The target was selenoprotein F from Neoptera, a group of winged insects, and the sequence used may represent a single domain of the protein. The site was a surface formed by helical segments, a strand and adjoining loops. The binder was a nanobody (VHH) of 123 residues.

Target sequence: MVKRYAQARLEVCTCKFGVYPQIQAFVKSDRPSKFPNLQIKYVRGLDPIIKLMDKDGNIQDVLAIEKWDTDTVEEFLKTHLISPDEEKEDYLRTNEI

Starting nanobody sequence: QVQLQESGGGLVQAGGSLRLSCTASGRTSSILEMGWFRQAPGKEREFVATVILFDDYTDYADSVKGRFTISRDNAKNTVYLQMNSLKPEDTAVYYCAAIADGEGDPDDYYQYWGQGTQVTVSS

Modelled complex:
């Protein structure tokens, strides 16, 4: 069973884009917009990571992603983030008459 | 090569406002990020604010959040720092800095720096 998370934050330094071109490609593309519950944070001096959080923003895991390619970042997020549409569907079922 | 020029510093009473400007020239299309740092006498240079030029992302030091706003005009290659509710503790030389694509050095973060502009906040 694959654990899923309510939110994620990708943290990266623009200063490191030259050494992590696959992460740069992900961040500067339209791919992040596919994930409304993904935040990009630009952190000085930091190698690229993903922080995985619950719905209250509590950090549950931190992954080093500097060796990941662009497609791997996207596929990981597709697999491990709970989409807002899934949460909206659950909410509507709970409140139906 | 990128050159940065600050302007807008000066003397202001506590509670007042100033707007700093930083204009970039040279190979400006390569700039990824521009920001502001400050250094008070006898203290280390500290981060104030930054803006990512390819994204709608800004960040601030905790000490200035809610009081300072960074903004940009990409057509003029200029970033601004609007400083409101100024305190004597904000007194420092303010430096503009930039990160350019393909020129990053993890040890030096920002490759390009202005000469600085003095901000003095009297009580």
């Amino acid at each position: 069973m694959v654990k899923r998370y309510a939110q994620a934050r990708l943290e990266v330094c623009t200063c490191k884009f030259g050494v992590y071109p696959q992460i740069q490609a992900f961040v500067k593309s339209d791919r992040p917009s596919k994930f409304p519950n993904l935040q990009i944070k630009y952190v000085r001096g930091l190698d690229p990571i993903i922080k995985l959080m619950d719905k209250d923003g509590n950090i549950q895991d931190v992954l080093a992603i500097e060796k990941w390619d662009t497609d791997t970042v996207e596929e990981f997020l597709k697999t491990h983030l709970i989409s807002p549409d899934e949460e909206k569907e659950d909410y509507l079922r709970t409140n139906e008459i | 090569q990128v050159q940065l020029q600050e302007s807008g510093g000066g003397l202001v009473q506590a509670g007042g406002s100033l707007r700093l400007s930083c204009t970039a020239s040279g190979r400006t299309s390569s700039i990824l990020e521009m920001g502001w740092f400050r250094q008070a006498p006898g203290k280390e240079r500290e981060f104030v604010a930054t803006v990512i030029l390819f994204d709608d992302y800004t960040d601030y030091a905790d000490s200035v959040k809610g009081r300072f706003t960074i903004s940009r005009d990409n057509a003029k290659n200029t970033v601004y720092l609007q400083m409101n509710s100024l305190k004597p503790e904000d007194t420092a030389v303010y430096y503009c800095a930039a990160i350019a694509d393909g020129e990053g050095d993890p040890d030096d973060y920002y490759q390009y720096w202005g000469q600085g502009t003095q901000v003095t906040v009297s009580s």

Every statement about binding here rests on a computed assessment of a predicted structure, not on a measurement. Residues are numbered sequentially along each chain, without an antibody numbering scheme.

On the target, the site included helical residues Thr14, Cys15, Phe17, Gln24, Val27 and Lys28, strand residues Ile40, Lys41 and Tyr42, and loop residues Cys13, Arg44 and Gly45. The starting nanobody met Thr14 with CDR1, lay across Tyr42 and its surroundings with CDR2, and reached Cys15, Lys16 and Arg44 with CDR3. Each trial introduced mutations into the template, meaning the best design up to that point, and was judged against it.

Trial 1 changed Phe54 to Val in CDR2 and Asp101 to Trp in CDR3, and computed binding fell sharply. In the template, Phe54 rested against the target's Thr14, Phe17, Lys28 and Tyr42, while Asp101 only grazed Gln24 and Lys28. The variant could not be placed reliably on the target. Valine probably could not fill the space of the aromatic ring, although the bulky tryptophan may also have interfered. Neither mutation was kept.

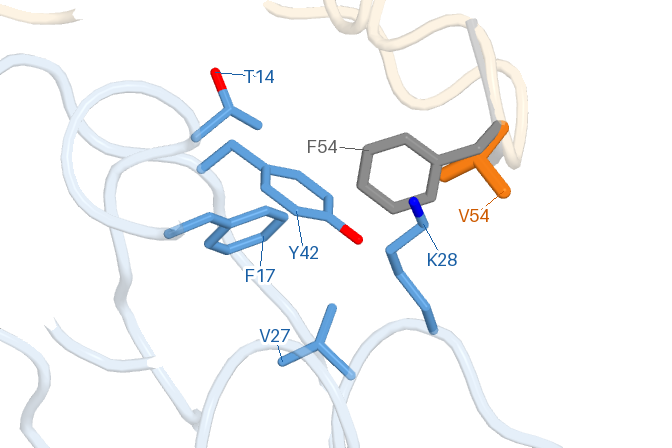
Phe54 to Val, laid onto the template's pose near target Thr14, Phe17, Lys28 and Tyr42, with the old side chain in gray, the new one in orange and target residues in blue. Throughout, dashed lines are the polar contacts of just the one model drawn; some don't hold up in repeat predictions, and the text doesn't count them.

Trial 2 combined Ile52 to Val in CDR2 with Asp108 to Glu in CDR3, and the variant was predicted to bind better. Ile52 had touched the target's Tyr42, whereas the smaller valine touched both Tyr42 and Thr14. Neither acid at position 108 held a steady contact. Elsewhere, the binder's Asp59 gained a salt bridge with target Arg44, and its Tyr109 lost contact with that arginine. A closer fit around the valine was plausible, but the mutations were not tested separately. This variant became the template.

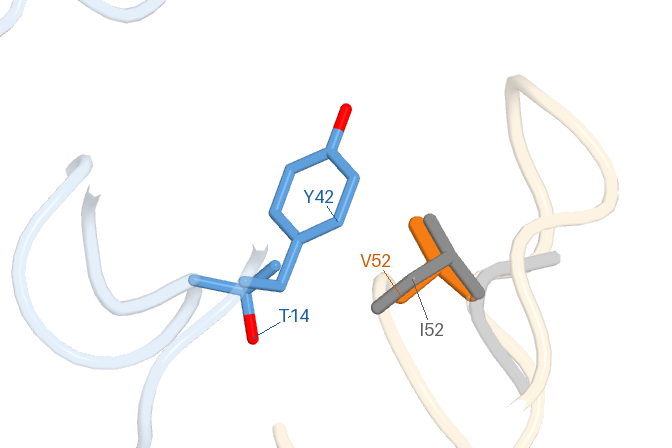
Ile52 to Val, with target Thr14 and Tyr42.

In trial 3, Asp101 to Glu and Tyr109 to Val, both in CDR3, together raised computed binding. Asp101 had been hydrogen bonded to the target's Gln24 in this template, and the longer glutamate formed a salt bridge with Lys28. Tyr109 had lain against target Cys15 and Gly45, while valine lay against Cys15 and Arg44. The added charge pairing and the compact nonpolar side chain could each have helped. Both mutations were carried forward.

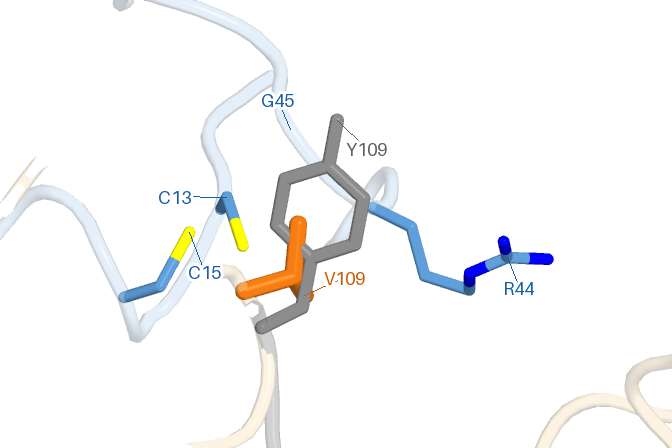
Tyr109 to Val, with target Cys15, Arg44 and Gly45.

Trial 4 paired Phe54 to Gln with Asp55 to Val in CDR2, a combination predicted to be severely damaging. Phe54 had contacted the target's Thr14, Phe17, Val27, Lys28 and Tyr42, and glutamine replaced all of this with a hydrogen bond to Lys28. Val55 still touched Tyr42 but could not reproduce the aspartate's hydrogen bond to it. The nanobody shifted, losing the contact of its Leu32 with Phe17 and the salt bridge from its Glu101. A polar side chain appeared to be a poor substitute for a ring on this largely nonpolar patch, though the change at 55 may have shared the blame. The template was retained.

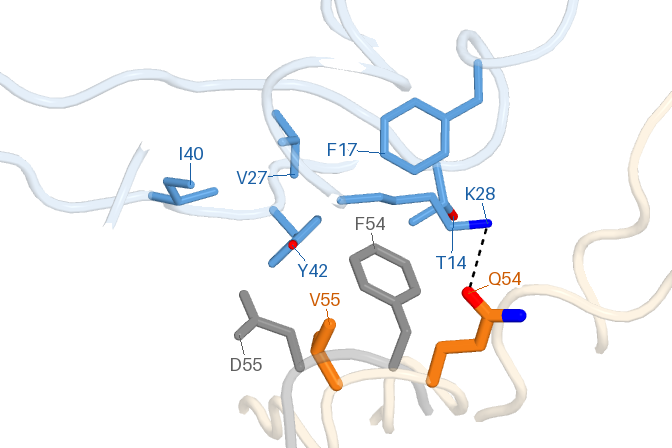
Phe54 to Gln and Asp55 to Val, with target Phe17, Val27, Lys28 and Tyr42.

With Val109 to Trp alone, in trial 5, computed binding went down. Valine had touched both Cys15 and Arg44 of the target, but tryptophan kept only Arg44. The binder's Asp55 also stopped packing against Tyr42. The large indole apparently could not settle beside Cys15 as valine did, and the mutation was dropped.

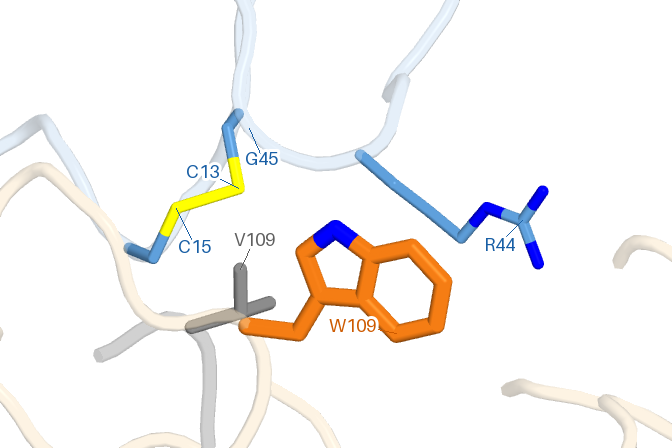
Val109 to Trp, with target Cys15 and Arg44.

Trial 6 made the CDR3 mutations Glu108 to Asp and Val109 to Leu, and this variant was predicted to bind worse. Glu108 had brushed the target's Cys15, while aspartate made no lasting contact. Leucine, like tryptophan, held on to Arg44 but lost Cys15. The repeated loss suggested that shape mattered at position 109 as well as hydrophobicity, although a contribution from position 108 could not be excluded. Glu108 and Val109 stayed.

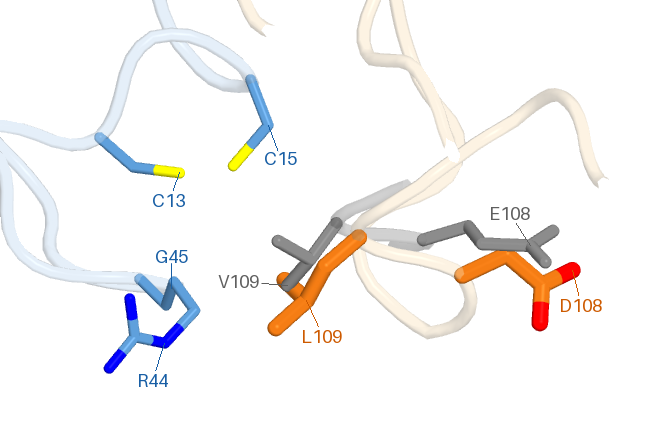
Val109 to Leu and Glu108 to Asp, with target Cys15 and Arg44.

Trial 7 introduced Leu32 to Val in CDR1 and Ile99 to Asn in CDR3, and a large drop in computed binding followed. Leu32 had packed against the target's Thr14 and Phe17, whereas the shorter valine only skimmed Thr14 and Lys28. Asn99 preserved the isoleucine's contact with Cys15 and added a hydrogen bond to Thr14. The binder's Glu33 gained packing with Thr14 and its Pro106 with Val19, but Val52 and Phe54 lost Thr14, and Val109 lost Cys15. The new contacts seemingly did not make up for the disturbed nonpolar packing, and the pair was rejected.

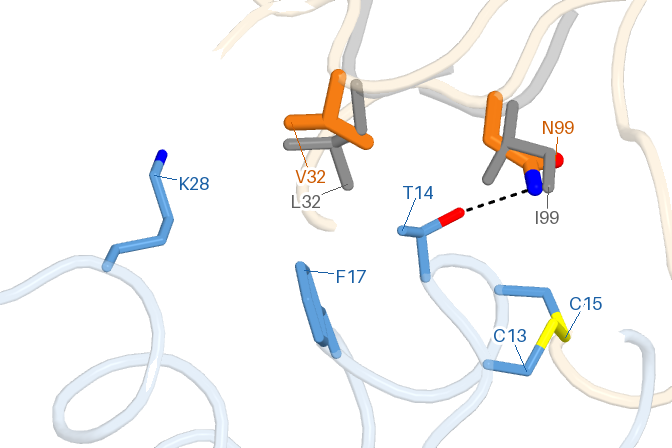
Ile99 to Asn and Leu32 to Val, with target Thr14, Cys15 and Phe17.

Asp55 to Gln, the only mutation in trial 8, was predicted to be tolerated, with essentially no change in binding. Glutamine kept the aspartate's hydrogen bond and packing with target Tyr42 and also bonded to the backbone of Val27. The binder's Tyr57 gained a hydrogen bond to the backbone of Tyr42. However, Val52 lost Thr14, and the salt bridge between Glu101 and target Lys28 disappeared. Gains and losses may have cancelled, and the template was unchanged.

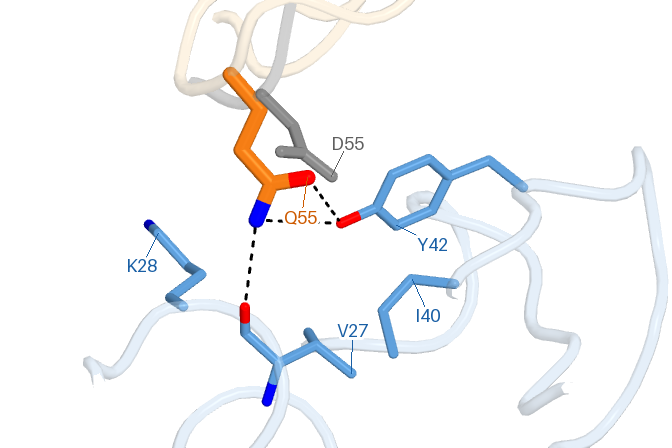
Asp55 to Gln, with target Val27, Lys28 and Tyr42.

Trial 9 changed Glu33 to Lys in CDR1 and Tyr57 to Ile in CDR2, giving a variant predicted to bind far worse. In the template, Glu33 was hydrogen bonded to the target's Thr14, and Tyr57 lay along Lys41 and Tyr42. No dependable arrangement of the complex emerged for the variant. Lysine cannot accept a hydrogen bond as glutamate does, and it added positive charge facing a site that already had basic residues. That offered one explanation, but the isoleucine's effect was unresolved. Both mutations were discarded.

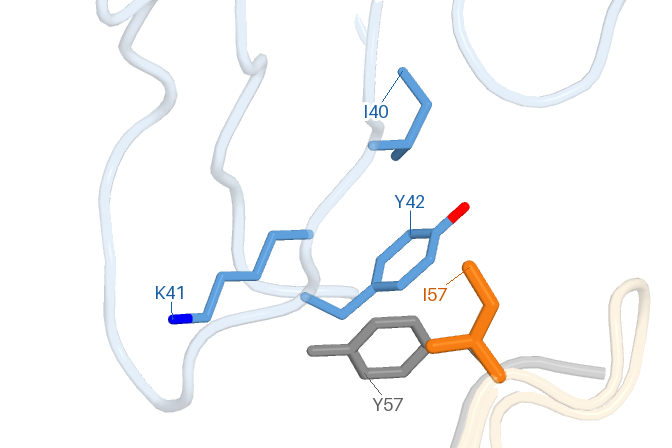
Tyr57 to Ile, laid onto the template's pose, with target Lys41 and Tyr42.

In trial 10, Tyr57 to Asp was combined with Tyr110 to His in CDR3, and computed binding went down steeply. The replaced tyrosines had packed at different points, Tyr57 against target Lys41 and Tyr42 and Tyr110 against Arg44. The variant's position on the target was too uncertain for its contacts to be read. Shrinking both side chains may have removed too much packing surface at once, and neither change was adopted.

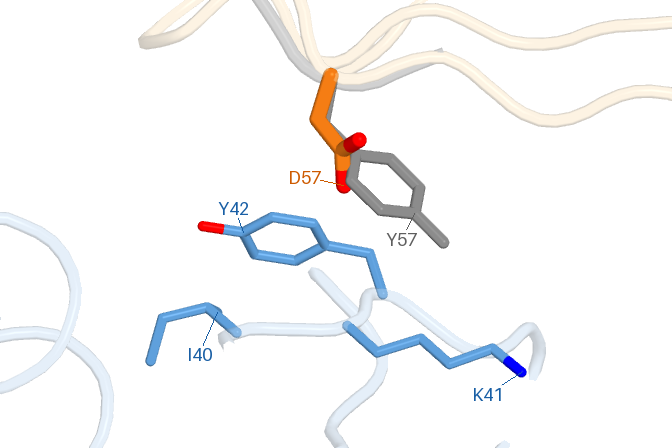
Tyr57 to Asp, laid onto the template's pose, with target Ile40, Lys41 and Tyr42.

Trial 11 tested Tyr110 to Trp, which was predicted to be damaging. Tyrosine had packed against the target's Arg44, but tryptophan made only marginal contact with it. Aromatic rings often stack well on arginine, so the result suggested that the larger ring system did not suit the local geometry. Tyr110 remained.

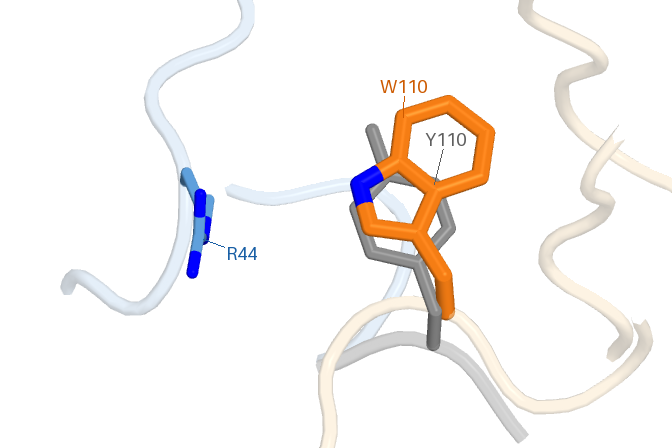
Tyr110 to Trp, with target Arg44.

The CDR1 mutations Leu32 to Ile and Glu33 to Arg, in trial 12, lowered computed binding greatly. The original residues had supplied packing against target Thr14 and Phe17 and a hydrogen bond to Thr14, respectively. The variant yielded no trustworthy binding geometry. As in trial 9, a basic residue had replaced Glu33, which pointed toward the charge reversal, though the altered branching at position 32 could also have mattered. The template was kept.

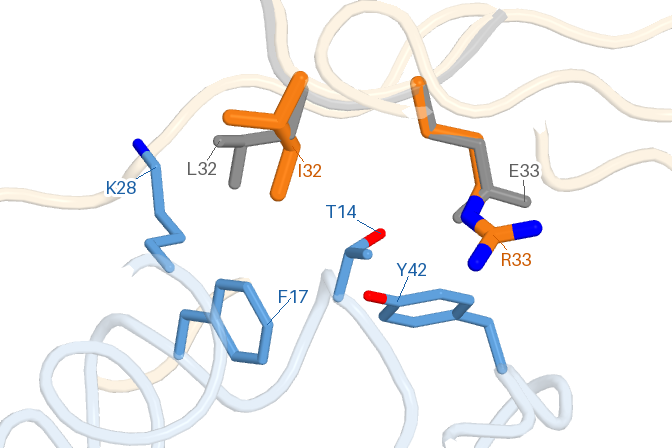
Leu32 to Ile and Glu33 to Arg, laid onto the template's pose, with target Thr14 and Phe17.

In trial 13, Tyr57 to Ser left computed binding about level. Serine maintained contact with the target's Tyr42 but gave up the tyrosine's contact with Lys41. The ring at position 57 therefore appeared dispensable, and its loss alone was unlikely to explain trials 9 and 10. With no gain, the mutation was not carried forward.

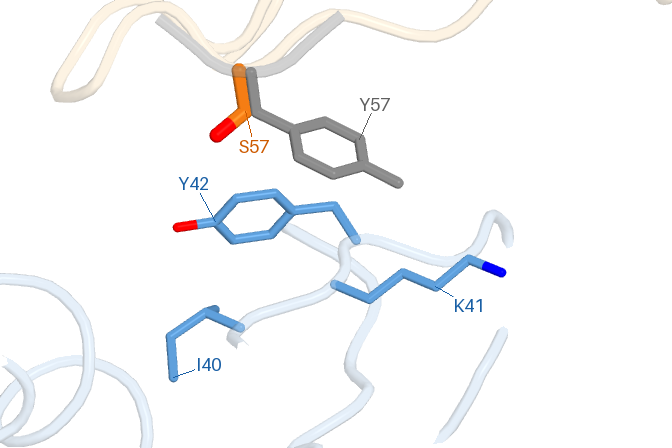
Tyr57 to Ser, with target Lys41 and Tyr42.

Trial 14 made the CDR2 changes Asp55 to Glu and Tyr57 to Glu, and the variant was predicted to bind much worse. Glu55 retained the hydrogen bond and packing with target Tyr42. Glu57 touched Tyr42 but no longer Lys41, just as serine had, and the binder's Val109 lost Arg44. These modest differences did not account for so large a drop. Crowding of negative charge in CDR2 was one possible cause, and the variant was set aside.

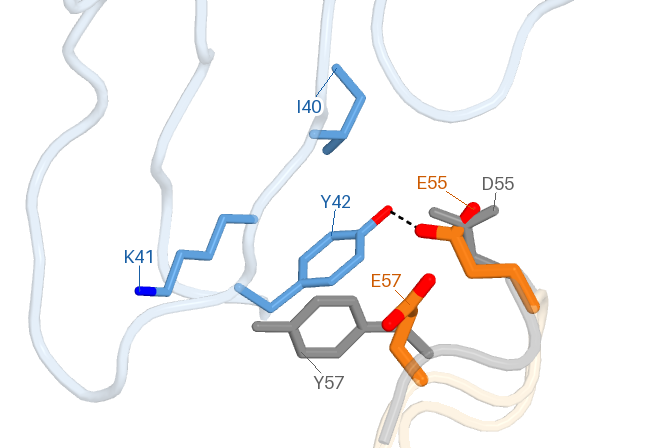
Tyr57 to Glu and Asp55 to Glu, with target Ile40, Lys41 and Tyr42.

Leu32 to Phe, in trial 15, made little difference to computed binding. The ring preserved leucine's contacts with target Thr14 and Phe17 and extended to Gln24, while the binder's Glu101 lost its salt bridge with Lys28. The position evidently had room for a larger hydrophobic residue, with the extra packing perhaps offset by the lost charge pair. Leu32 was retained.

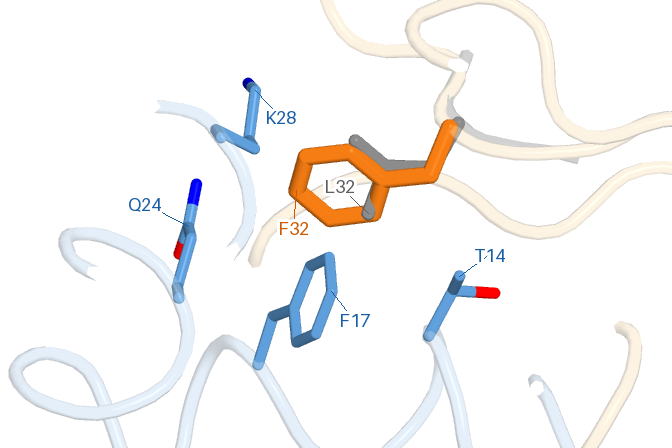
Leu32 to Phe, with target Thr14, Phe17 and Gln24.

Trial 16 joined Tyr57 to Arg with Ile99 to Phe, and the pair was predicted to be highly damaging. In the template, Tyr57 lay against the target's Lys41 and Tyr42, and Ile99 against Cys15. The variant had no well-defined placement. Arginine may have been repelled by Lys41, or phenylalanine may have been too large for the space beside Cys15. Neither was taken further.

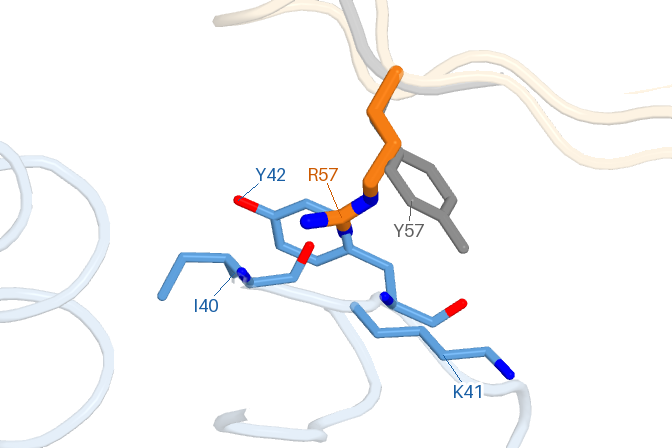
Tyr57 to Arg, laid onto the template's pose, with target Lys41 and Tyr42.

Trial 17 changed Asp56 to Gly in CDR2, a mutation predicted to be advantageous. Neither residue made a stable contact with the target, and the only other difference was that the binder's Phe54 lost Thr14, so the contacts did not explain the gain. Glycine may have eased the backbone turn of CDR2, or removed an unfavorable charge next to Asp55. This variant became the template.

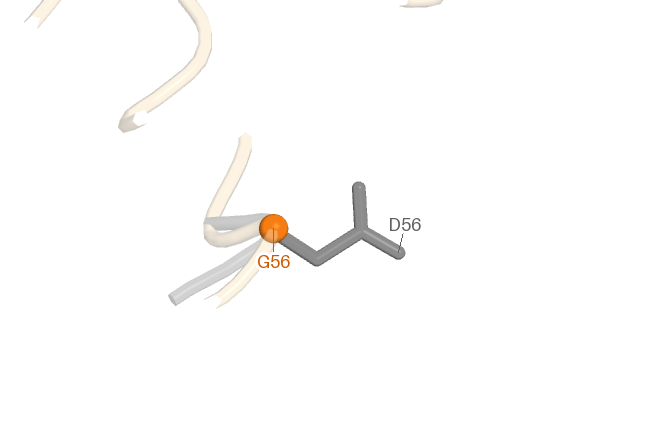
Asp56 to Gly, with no target residue near enough to be drawn.

Trial 18 applied Asp55 to Gln to the new template, and computed binding went down. Glutamine again kept the hydrogen bond and packing with target Tyr42, and the salt bridge from the binder's Glu101 to Lys28 was again lost. Unlike in trial 8, no backbone hydrogen bonds were gained, and the binder's Phe54 also lost Val27. The losses apparently went uncompensated this time, showing how a mutation's effect can depend on its neighbors. Asp55 was kept.

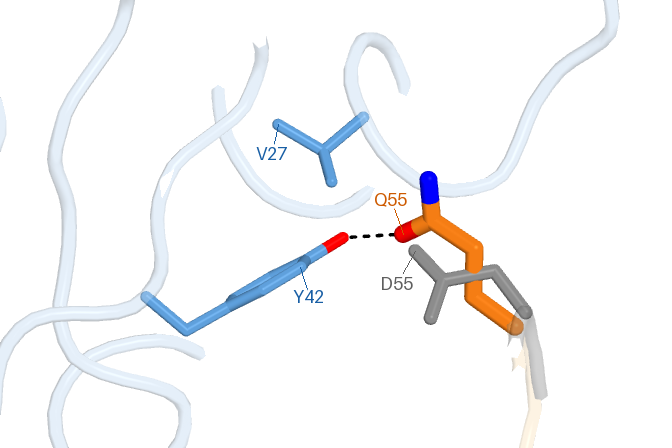
Asp55 to Gln, with target Val27 and Tyr42.

The best design overall was that of trial 17, carrying Ile52 to Val, Asp56 to Gly, Asp101 to Glu, Asp108 to Glu and Tyr109 to Val. It was predicted to bind far better than the starting nanobody, and its interface was modelled with confidence.

Final nanobody sequence: QVQLQESGGGLVQAGGSLRLSCTASGRTSSILEMGWFRQAPGKEREFVATVVLFDGYTDYADSVKGRFTISRDNAKNTVYLQMNSLKPEDTAVYYCAAIAEGEGDPDEVYQYWGQGTQVTVSS

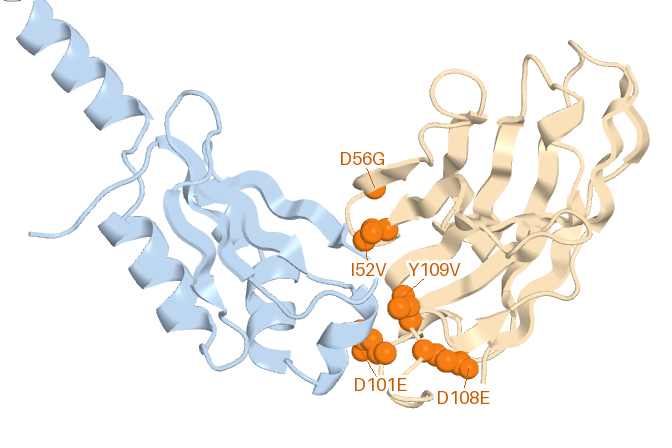
The whole final complex, with the target in pale blue, the binder in pale orange and side chains that differ from the start as orange spheres.

Overall, the predictions favored a binder with closely fitted nonpolar packing supported by well-placed acidic residues. Aromatic Phe54 covered the target's Phe17, Val27, Lys28 and Tyr42, leucine or phenylalanine at position 32 covered Thr14 and Phe17, and compact Val52 sat against Thr14 and Tyr42. Ile99 and Val109 met the target's Cys15, while Val109, Tyr110 and framework Phe47 lay against Arg44. The favored polar contacts ran from Glu33 to target Thr14, from Asp55 to Tyr42, and from Glu101 to Gln24 and Lys28. Within CDR2, glycine was preferred to aspartate at position 56, and either tyrosine or serine served at 57.

The predictions disfavored tryptophan at 109 or 110, and glutamine at 55 once Gly56 was present. On the weaker evidence of paired mutations, they also argued against removing the ring at 54, a basic residue at 33, a charged residue or isoleucine at 57, valine or isoleucine at 32, leucine at 109, and asparagine or phenylalanine at 99.